A minibinder against a CBM6 domain-containing protein

The starting design is a 69-residue minibinder that lays its first and fifth strands along strands of its target, a CBM6 domain-containing protein from Actinomycetes. All structures and binding outcomes here are computed, not measured.

Target: MINHTPANGGKTVGNIENGDWISFTPYVLGNAKNFTARVSSAGAGGTLEIRSGSPTGRLLGTVTVPVTGDWETFQDVKTTLTKPPTGTTTLSLVFKGGAGALFDVDDFTIGTG

Starting binder: QNLKDYLKLVISFRKSKKKTYTYRPKSISNDPNSAFVLLEDVEDKKAPPLLLEIKASKDSIKIRFLIFH

This is the structural model for those sequences.
Amino acid sequence: MINHTPANGGKTVGNIENGDWISFTPYVLGNAKNFTARVSSAGAGGTLEIRSGSPTGRLLGTVTVPVTGDWETFQDVKTTLTKPPTGTTTLSLVFKGGAGALFDVDDFTIGTG
Amino acid sequence: QNLKDYLKLVISFRKSKKKTYTYRPKSISNDPNSAFVLLEDVEDKKAPPLLLEIKASKDSIKIRFLIFH
């Protein structure tokens, strides 16, 4: 089976299914305004939710991940973040969608510009 | 935001079997604009490690998954 190999030479967060999540702590979002993820999908596609506090915490933003047709065909998806907390939090990325594999995430960027 | 802030970054995640995995930094190496953070499973030292590249610019932080299983 061919592994997913992104153009940047790394691995992806792969085998993502509905209800999966990844959290980063401690995290300071500060005055962050935007979230961009580099994603691919030959599966169901889906939704990536950005939350603070926990995987069930306050929703900061949502991006839709399209079916790109190929696990090695990536594109950027972006949203604005709503009122991120100014102090230390847990940044949670929560994955939602239909049955089976949803999408891969190669990287993400959180910016203040 | 300084790359040093990411020296304590802990990653937790859940996969489809509802098991939660938690990884803590084991080692970090830098170049001027990037940190490479190797993380190990806190409960299973034989588990494959994670490797992130964290890049800072004036306006953004990028987190790149170099090794994630």
């Amino acid at each position: 089976m061919i592994n997913h190999t992104p153009a940047n030479g790394g691995k992806t967060v792969g085998n993502i299914e509905n209800g999966d999540w990844i959290s980063f702590t401690p995290y300071v979002l500060g005055n962050a305004k935007n979230f961009t993820a580099r994603v691919s999908s030959a599966g169901a596609g889906g939704t990536l939710e950005i939350r603070s506090g926990s995987p069930t915490g306050r929703l900061l933003g949502t991006v839709t991940v399209p079916v790109t047709g190929d696990w090695e065909t990536f594109q950027d998806v972006k949203t604005t973040l709503t009122k991120p907390p100014t102090g230390t939090t847990t940044l949670s990325l929560v994955f939602k969608g239909g049955a089976g594999a949803l999408f891969d995430v190669d990287d993400f960027t959180i910016g203040t510009g | 935001q300084n790359l040093k802030d990411y020296l304590k970054l802990v990653i937790s995640f859940r996969k489809s079997k509802k098991k939660t995995y938690t990884y803590r930094p084991k080692s970090i190496s830098n170049d001027p604009n990037s940190a490479f953070v190797l993380l190990e499973d806190v409960e299973d030292k034989k588990a494959p490690p994670l490797l992130l590249e964290i890049k800072a610019s004036k306006d953004s932080i990028k987190i790149r998954f170099l090794i994630f299983h």

On the binder's first strand, Val10, Ser12 and Arg14 pair backbones with target Thr25, Ser23 and Trp21. On the fifth, Ile61, Ile63 and Phe65 pair with target Ile110, Phe108 and Asp106. Binder Ile11 and Phe65 both cover target Ile22 and Phe24. Each mutant is made from, and compared with, the best design so far, called the parent. Residues belong to the binder unless marked as the target's.

I61Y replaces the isoleucine paired with target Ile110. Our model estimates that binding is about unchanged, so the parent stays. Tyrosine keeps the backbone hydrogen bond, which probably asks little of the side chain.

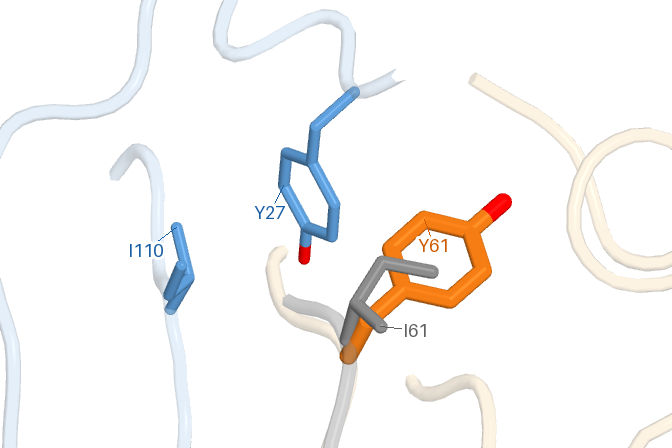
I61Y with target Tyr27 and Ile110, showing the old side chain in gray, the new in orange and target residues in blue. Here and below, any dashes link polar atoms that lie close in one sampled model; only those that persist from model to model count as bonds in the text.

D5N changes a loop aspartate with no lasting target contact. Computationally, this mutant binds more favorably, and it becomes the parent. Asn5 grazes target Pro26, and neighboring Tyr6 gains a hydrogen bond to the backbone of target Val28. Removing the charge may help the loop settle.

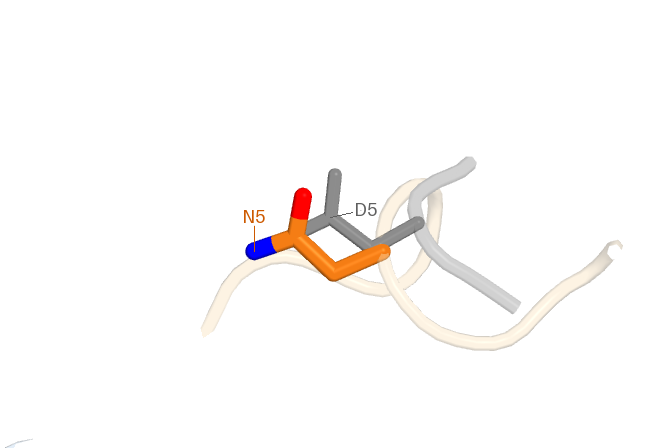
D5N, with no target residue near enough to draw.

T20I and D31S alter the second strand, where Thr20 rests on target Trp21 and Asp31 makes no stable contact. In silico, the pair should raise affinity, and both are kept. Ile20 still lies against the tryptophan, while Ser31 stays off the interface. A more hydrophobic partner plausibly suits the indole ring, though either substitution could be responsible.

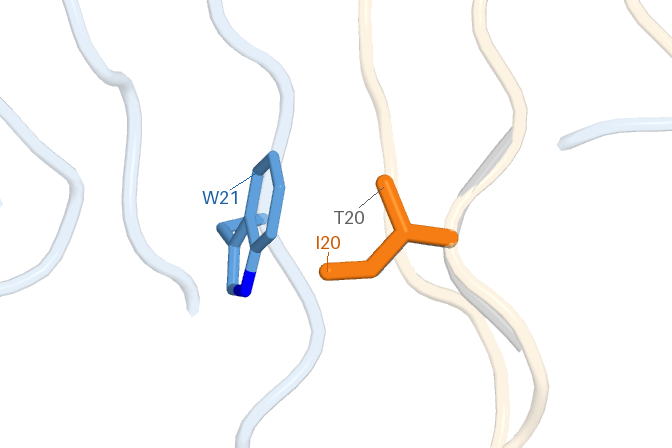
T20I with target Trp21.

K15Q changes a first-strand lysine that brushes target Asn15 and Asp20, and D59S a loop aspartate paired with target Thr112. The thing to know is that together they are predicted to weaken the interaction, so neither is kept. Gln15 remains peripheral and Ser59 retains the backbone bond. Leu9 loses target Tyr27, but the local contacts offer little explanation.

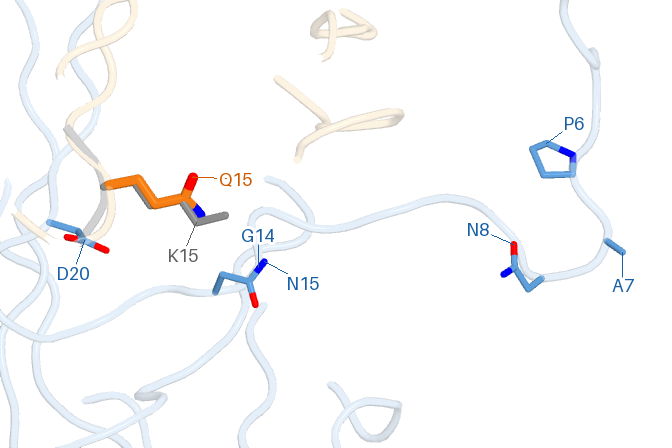
K15Q with target Gly14, Asn15 and Asp20.

K8Q and S16T are loop substitutions: Lys8 skims target Thr25 and Pro26, and the Ser16 backbone bonds to target Asp20. The prediction marks this mutant as affinity-lowering, and it is dropped. Gln8 sits much as lysine does, but Thr16 loses the bond, even as Lys15 gains a salt bridge to that aspartate. A branched side chain may fit poorly at position 16.

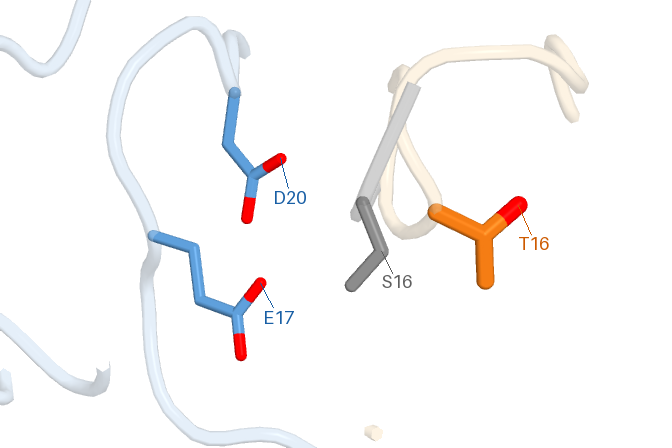
S16T with target Glu17 and Asp20.

Y6F removes the hydroxyl from a loop tyrosine that leans on target Tyr27 and bonds to the backbone of target Val28. When it is modeled, the complex is greatly destabilized, so tyrosine stays. Phe6 keeps the ring contact but loses the hydrogen bond, suggesting that the hydroxyl anchors this loop.

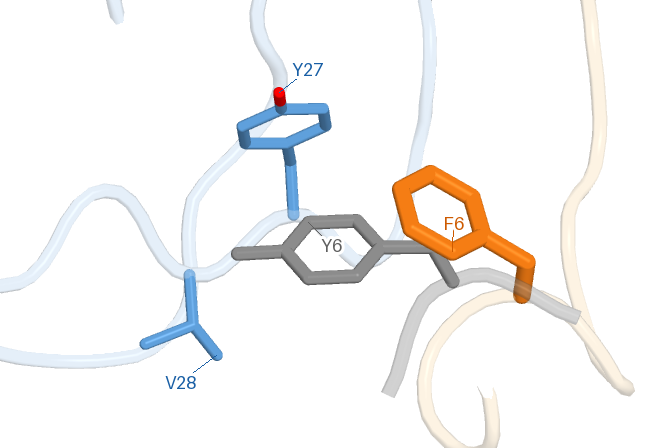
Y6F with target Tyr27 and Val28.

L9Y, V10P and F65Y come together. Loop residue Leu9 covers target Phe24, Thr25 and Tyr27; Val10 pairs with target Thr25; and Phe65 nestles among target Ile22, Phe24, Val105 and Phe108. Our model estimates sharply diminished binding, and the parent stands. Tyr9 shifts to target Pro26, Pro10 loses the strand pairing, and Tyr65 makes only glancing contacts. Proline lacks a backbone amide hydrogen to donate, making it a likely but unisolated cause.

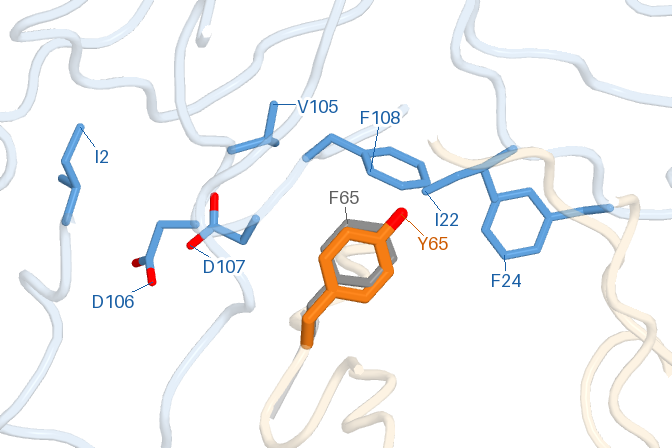
F65Y with target Ile22, Phe24, Val105, Asp106 and Phe108.

R14Y replaces the arginine that both pairs with and lies against target Trp21. Computationally, the mutant binds less favorably than the parent and is set aside. Tyr14 keeps both interactions, but Leu9 loses target Tyr27 and Phe68 loses target Ile22, so the cost may be indirect.

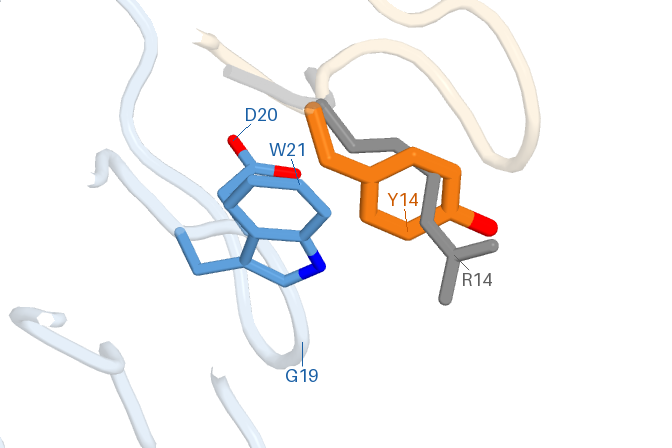
R14Y with target Gly19, Asp20 and Trp21.

K62H and L66V lie on the fifth strand, where Lys62 touches target Asp107 and Leu66 has no regular partner. In silico, they should leave affinity about the same, and neither is retained. His62 hydrogen-bonds to target Asp107 and Thr109, while Val66 stays clear. The new bonds may merely replace bonds to water.

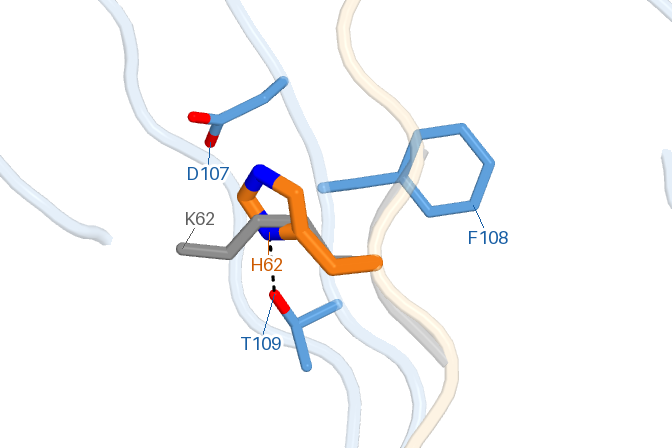
K62H with target Asp107, Phe108 and Thr109.

L9N, F65L and F68I alter the hydrophobic cover: Leu9 lies over target Phe24 and Tyr27, Phe65 in the patch around target Phe108, and loop residue Phe68 on target Ile22. The point here is that the trio is predicted to weaken the interaction, so it is discarded. Asn9 trades packing for a bond to the backbone of target Pro26, Leu65 loses its snug fit and strand pairing, and Ile68 disengages. Less nonpolar surface is probably buried.

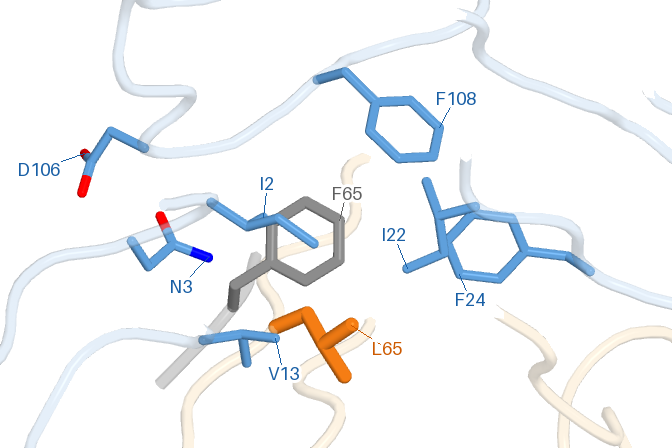
F65L with target Val13, Ile22, Phe24 and Phe108.

R14E, I63V and F65Y change the arginine on target Trp21, the isoleucine on target Phe108 and the phenylalanine sharing that patch. The prediction classes the combination as affinity-preserving, and the parent stays. Glu14 adds a hydrogen bond to target Trp21, Val63 keeps isoleucine's contacts, and Tyr65 holds target Ile22 and Phe24 but loses its backbone pairing. New salt bridges from Lys15 and Lys62 to target Asp20 and Asp107 may compensate. Tyr65 is thus tolerable in some company.

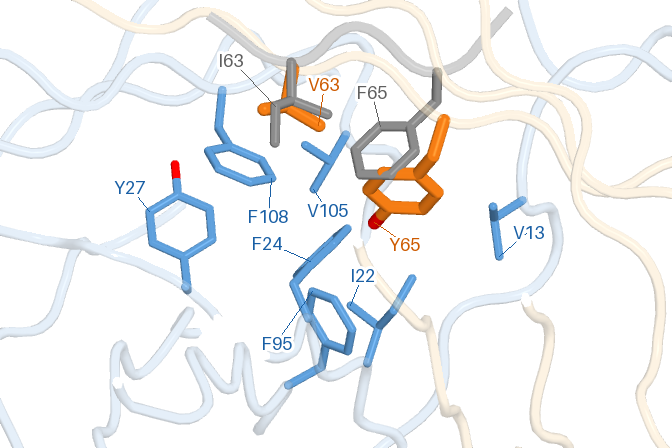
F65Y and I63V with target Ile22, Phe24, Val105 and Phe108.

S16Y puts a large ring on the loop residue whose backbone bonds to target Asp20. When it is modeled, the complex is severely destabilized, and the mutant is dropped. The bond disappears, as with threonine, and Leu9 and Phe68 lose packing contacts. This loop seems to have little room.

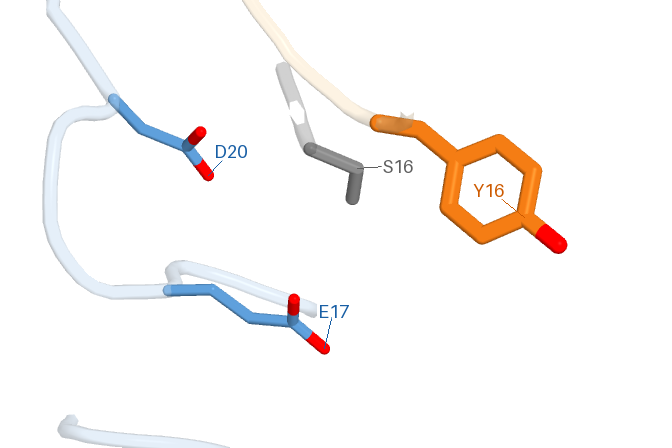
S16Y with target Glu17 and Asp20.

K15N, S16A and R64A all shorten side chains. Lys15 grazes target Asn15 and Asp20, Ser16 bonds to that aspartate, and Arg64 forms a salt bridge with target Asp106 while touching target Asp107. Our model estimates boosted binding, and this becomes the parent. Ala16 keeps the backbone bond and settles against target Glu17, while binder Asn15 and Ala64 make only light contacts. Lys62 gains a salt bridge to target Asp107. A closer loop fit may contribute, but the credit cannot be divided.

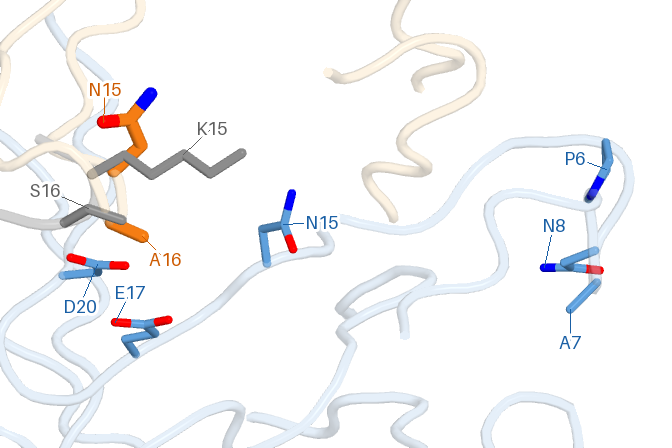
S16A and K15N with target Asn15, Glu17 and Asp20.

R14K and L66I change the arginine on target Trp21 and a leucine that now pairs backbones with target Lys11. Computationally, the mutant binds far less favorably and is not kept. Both pairings vanish, the Lys14 backbone bonds to target Asp20, and the binder shifts: Lys8 pairs with target Thr25, and Tyr6 loses its hold. The first strand appears to slip register, though which substitution drives this is unclear.

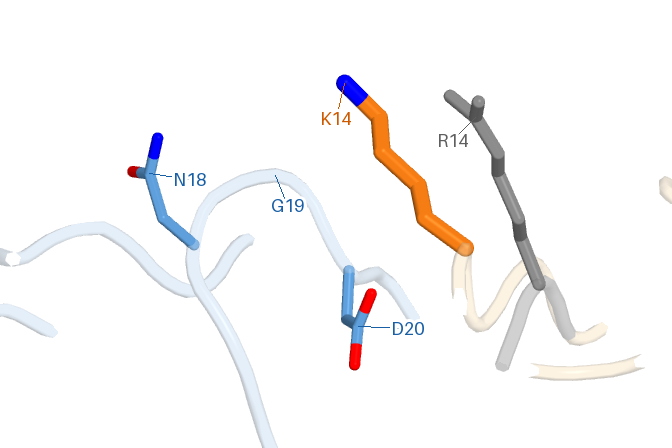
R14K with target Asn18, Gly19 and Asp20, the parent overlaid on the mutant's pose.

F13W enlarges a first-strand ring resting on target Ile22, and L66F replaces the leucine paired with target Lys11. In silico, these should lower affinity, so the parent stands. Trp13 only skims target Trp21 and Ile22, while Phe66 trades its pairing for contact with target His4. The added bulk may keep the strands from seating closely.

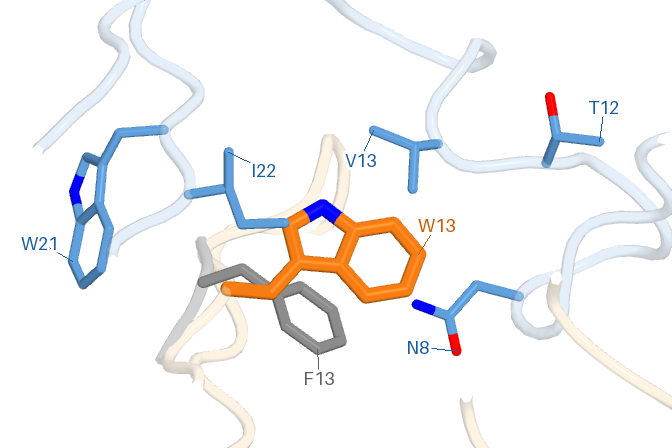
F13W with target Val13, Trp21 and Ile22.

I63M replaces the isoleucine that pairs with and presses against target Phe108. What matters is that it is predicted to weaken the interaction greatly, so isoleucine stays. The binder docks differently, with Met63 against target Val13, Ile16, Asp20 and Phe95. Since valine preserves the original contacts, this position may need a beta-branched, strand-favoring residue.

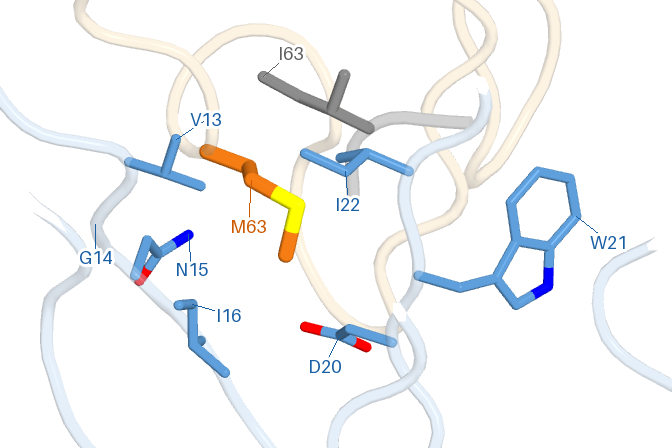
I63M with target Val13, Ile16 and Asp20, the parent overlaid on the mutant's pose.

D59E lengthens the loop aspartate paired with target Thr112. The prediction labels it strongly affinity-lowering, and it is discarded. The model can no longer place the binder reliably, which the original backbone contact does not explain.

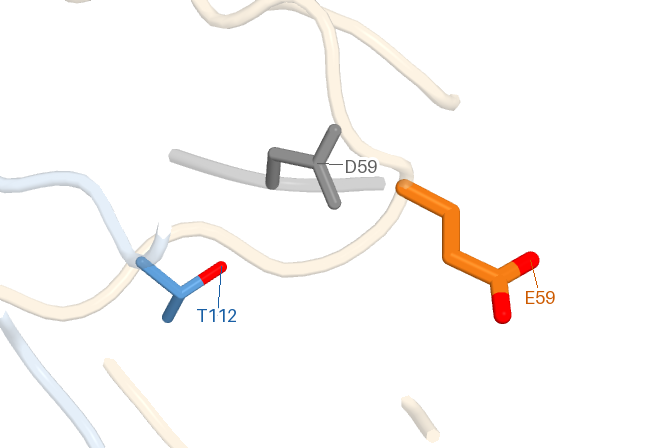
D59E with target Thr112, the mutant overlaid on the parent's pose.

I11D puts a charge where isoleucine covers target Ile22 and Phe24, and A16S restores serine beside target Glu17 and Asp20. When the pair is modeled, the complex is greatly destabilized, and neither is kept. No dependable binding arrangement emerges. Earlier parents accommodate Ser16, so the likelier cause is a carboxylate forced onto a hydrophobic patch.

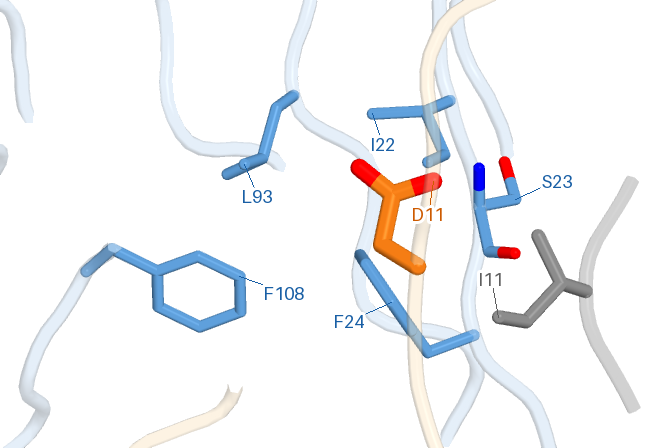
I11D with target Ile22, Phe24 and Phe108, the mutant overlaid on the parent's pose.

The best design carries D5N, K15N, S16A, T20I, D31S and R64A. It is predicted to bind far better than the start, with a confidently modeled interface.

Final binder: QNLKNYLKLVISFRNAKKKIYTYRPKSISNSPNSAFVLLEDVEDKKAPPLLLEIKASKDSIKIAFLIFH

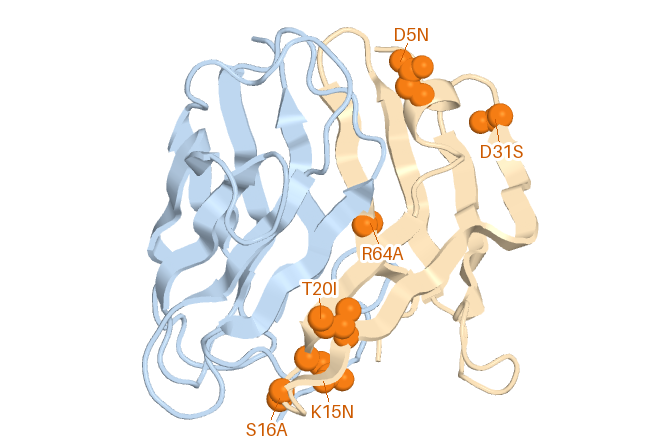
The final complex, with the target pale blue, the binder pale orange and side chains that differ from the start as orange spheres.

Against this target, the predictions favor backbone pairing along target Trp21 to Thr25 and Asp106 to Thr112, backed by hydrophobic packing. That packing comes from Leu9, Ile11, Phe13, Phe65 and Phe68, with a beta-branched residue at position 63. Around the rim, they favor Tyr6 with its hydroxyl, neutral asparagine at 5, a small residue at 16 and aspartate at 59, with Arg14 and Ile20 against target Trp21. They argue against proline or buried charge in the first strand, extra bulk at 13 or 16, and assuming that a conservative substitution is safe where the backbones pair.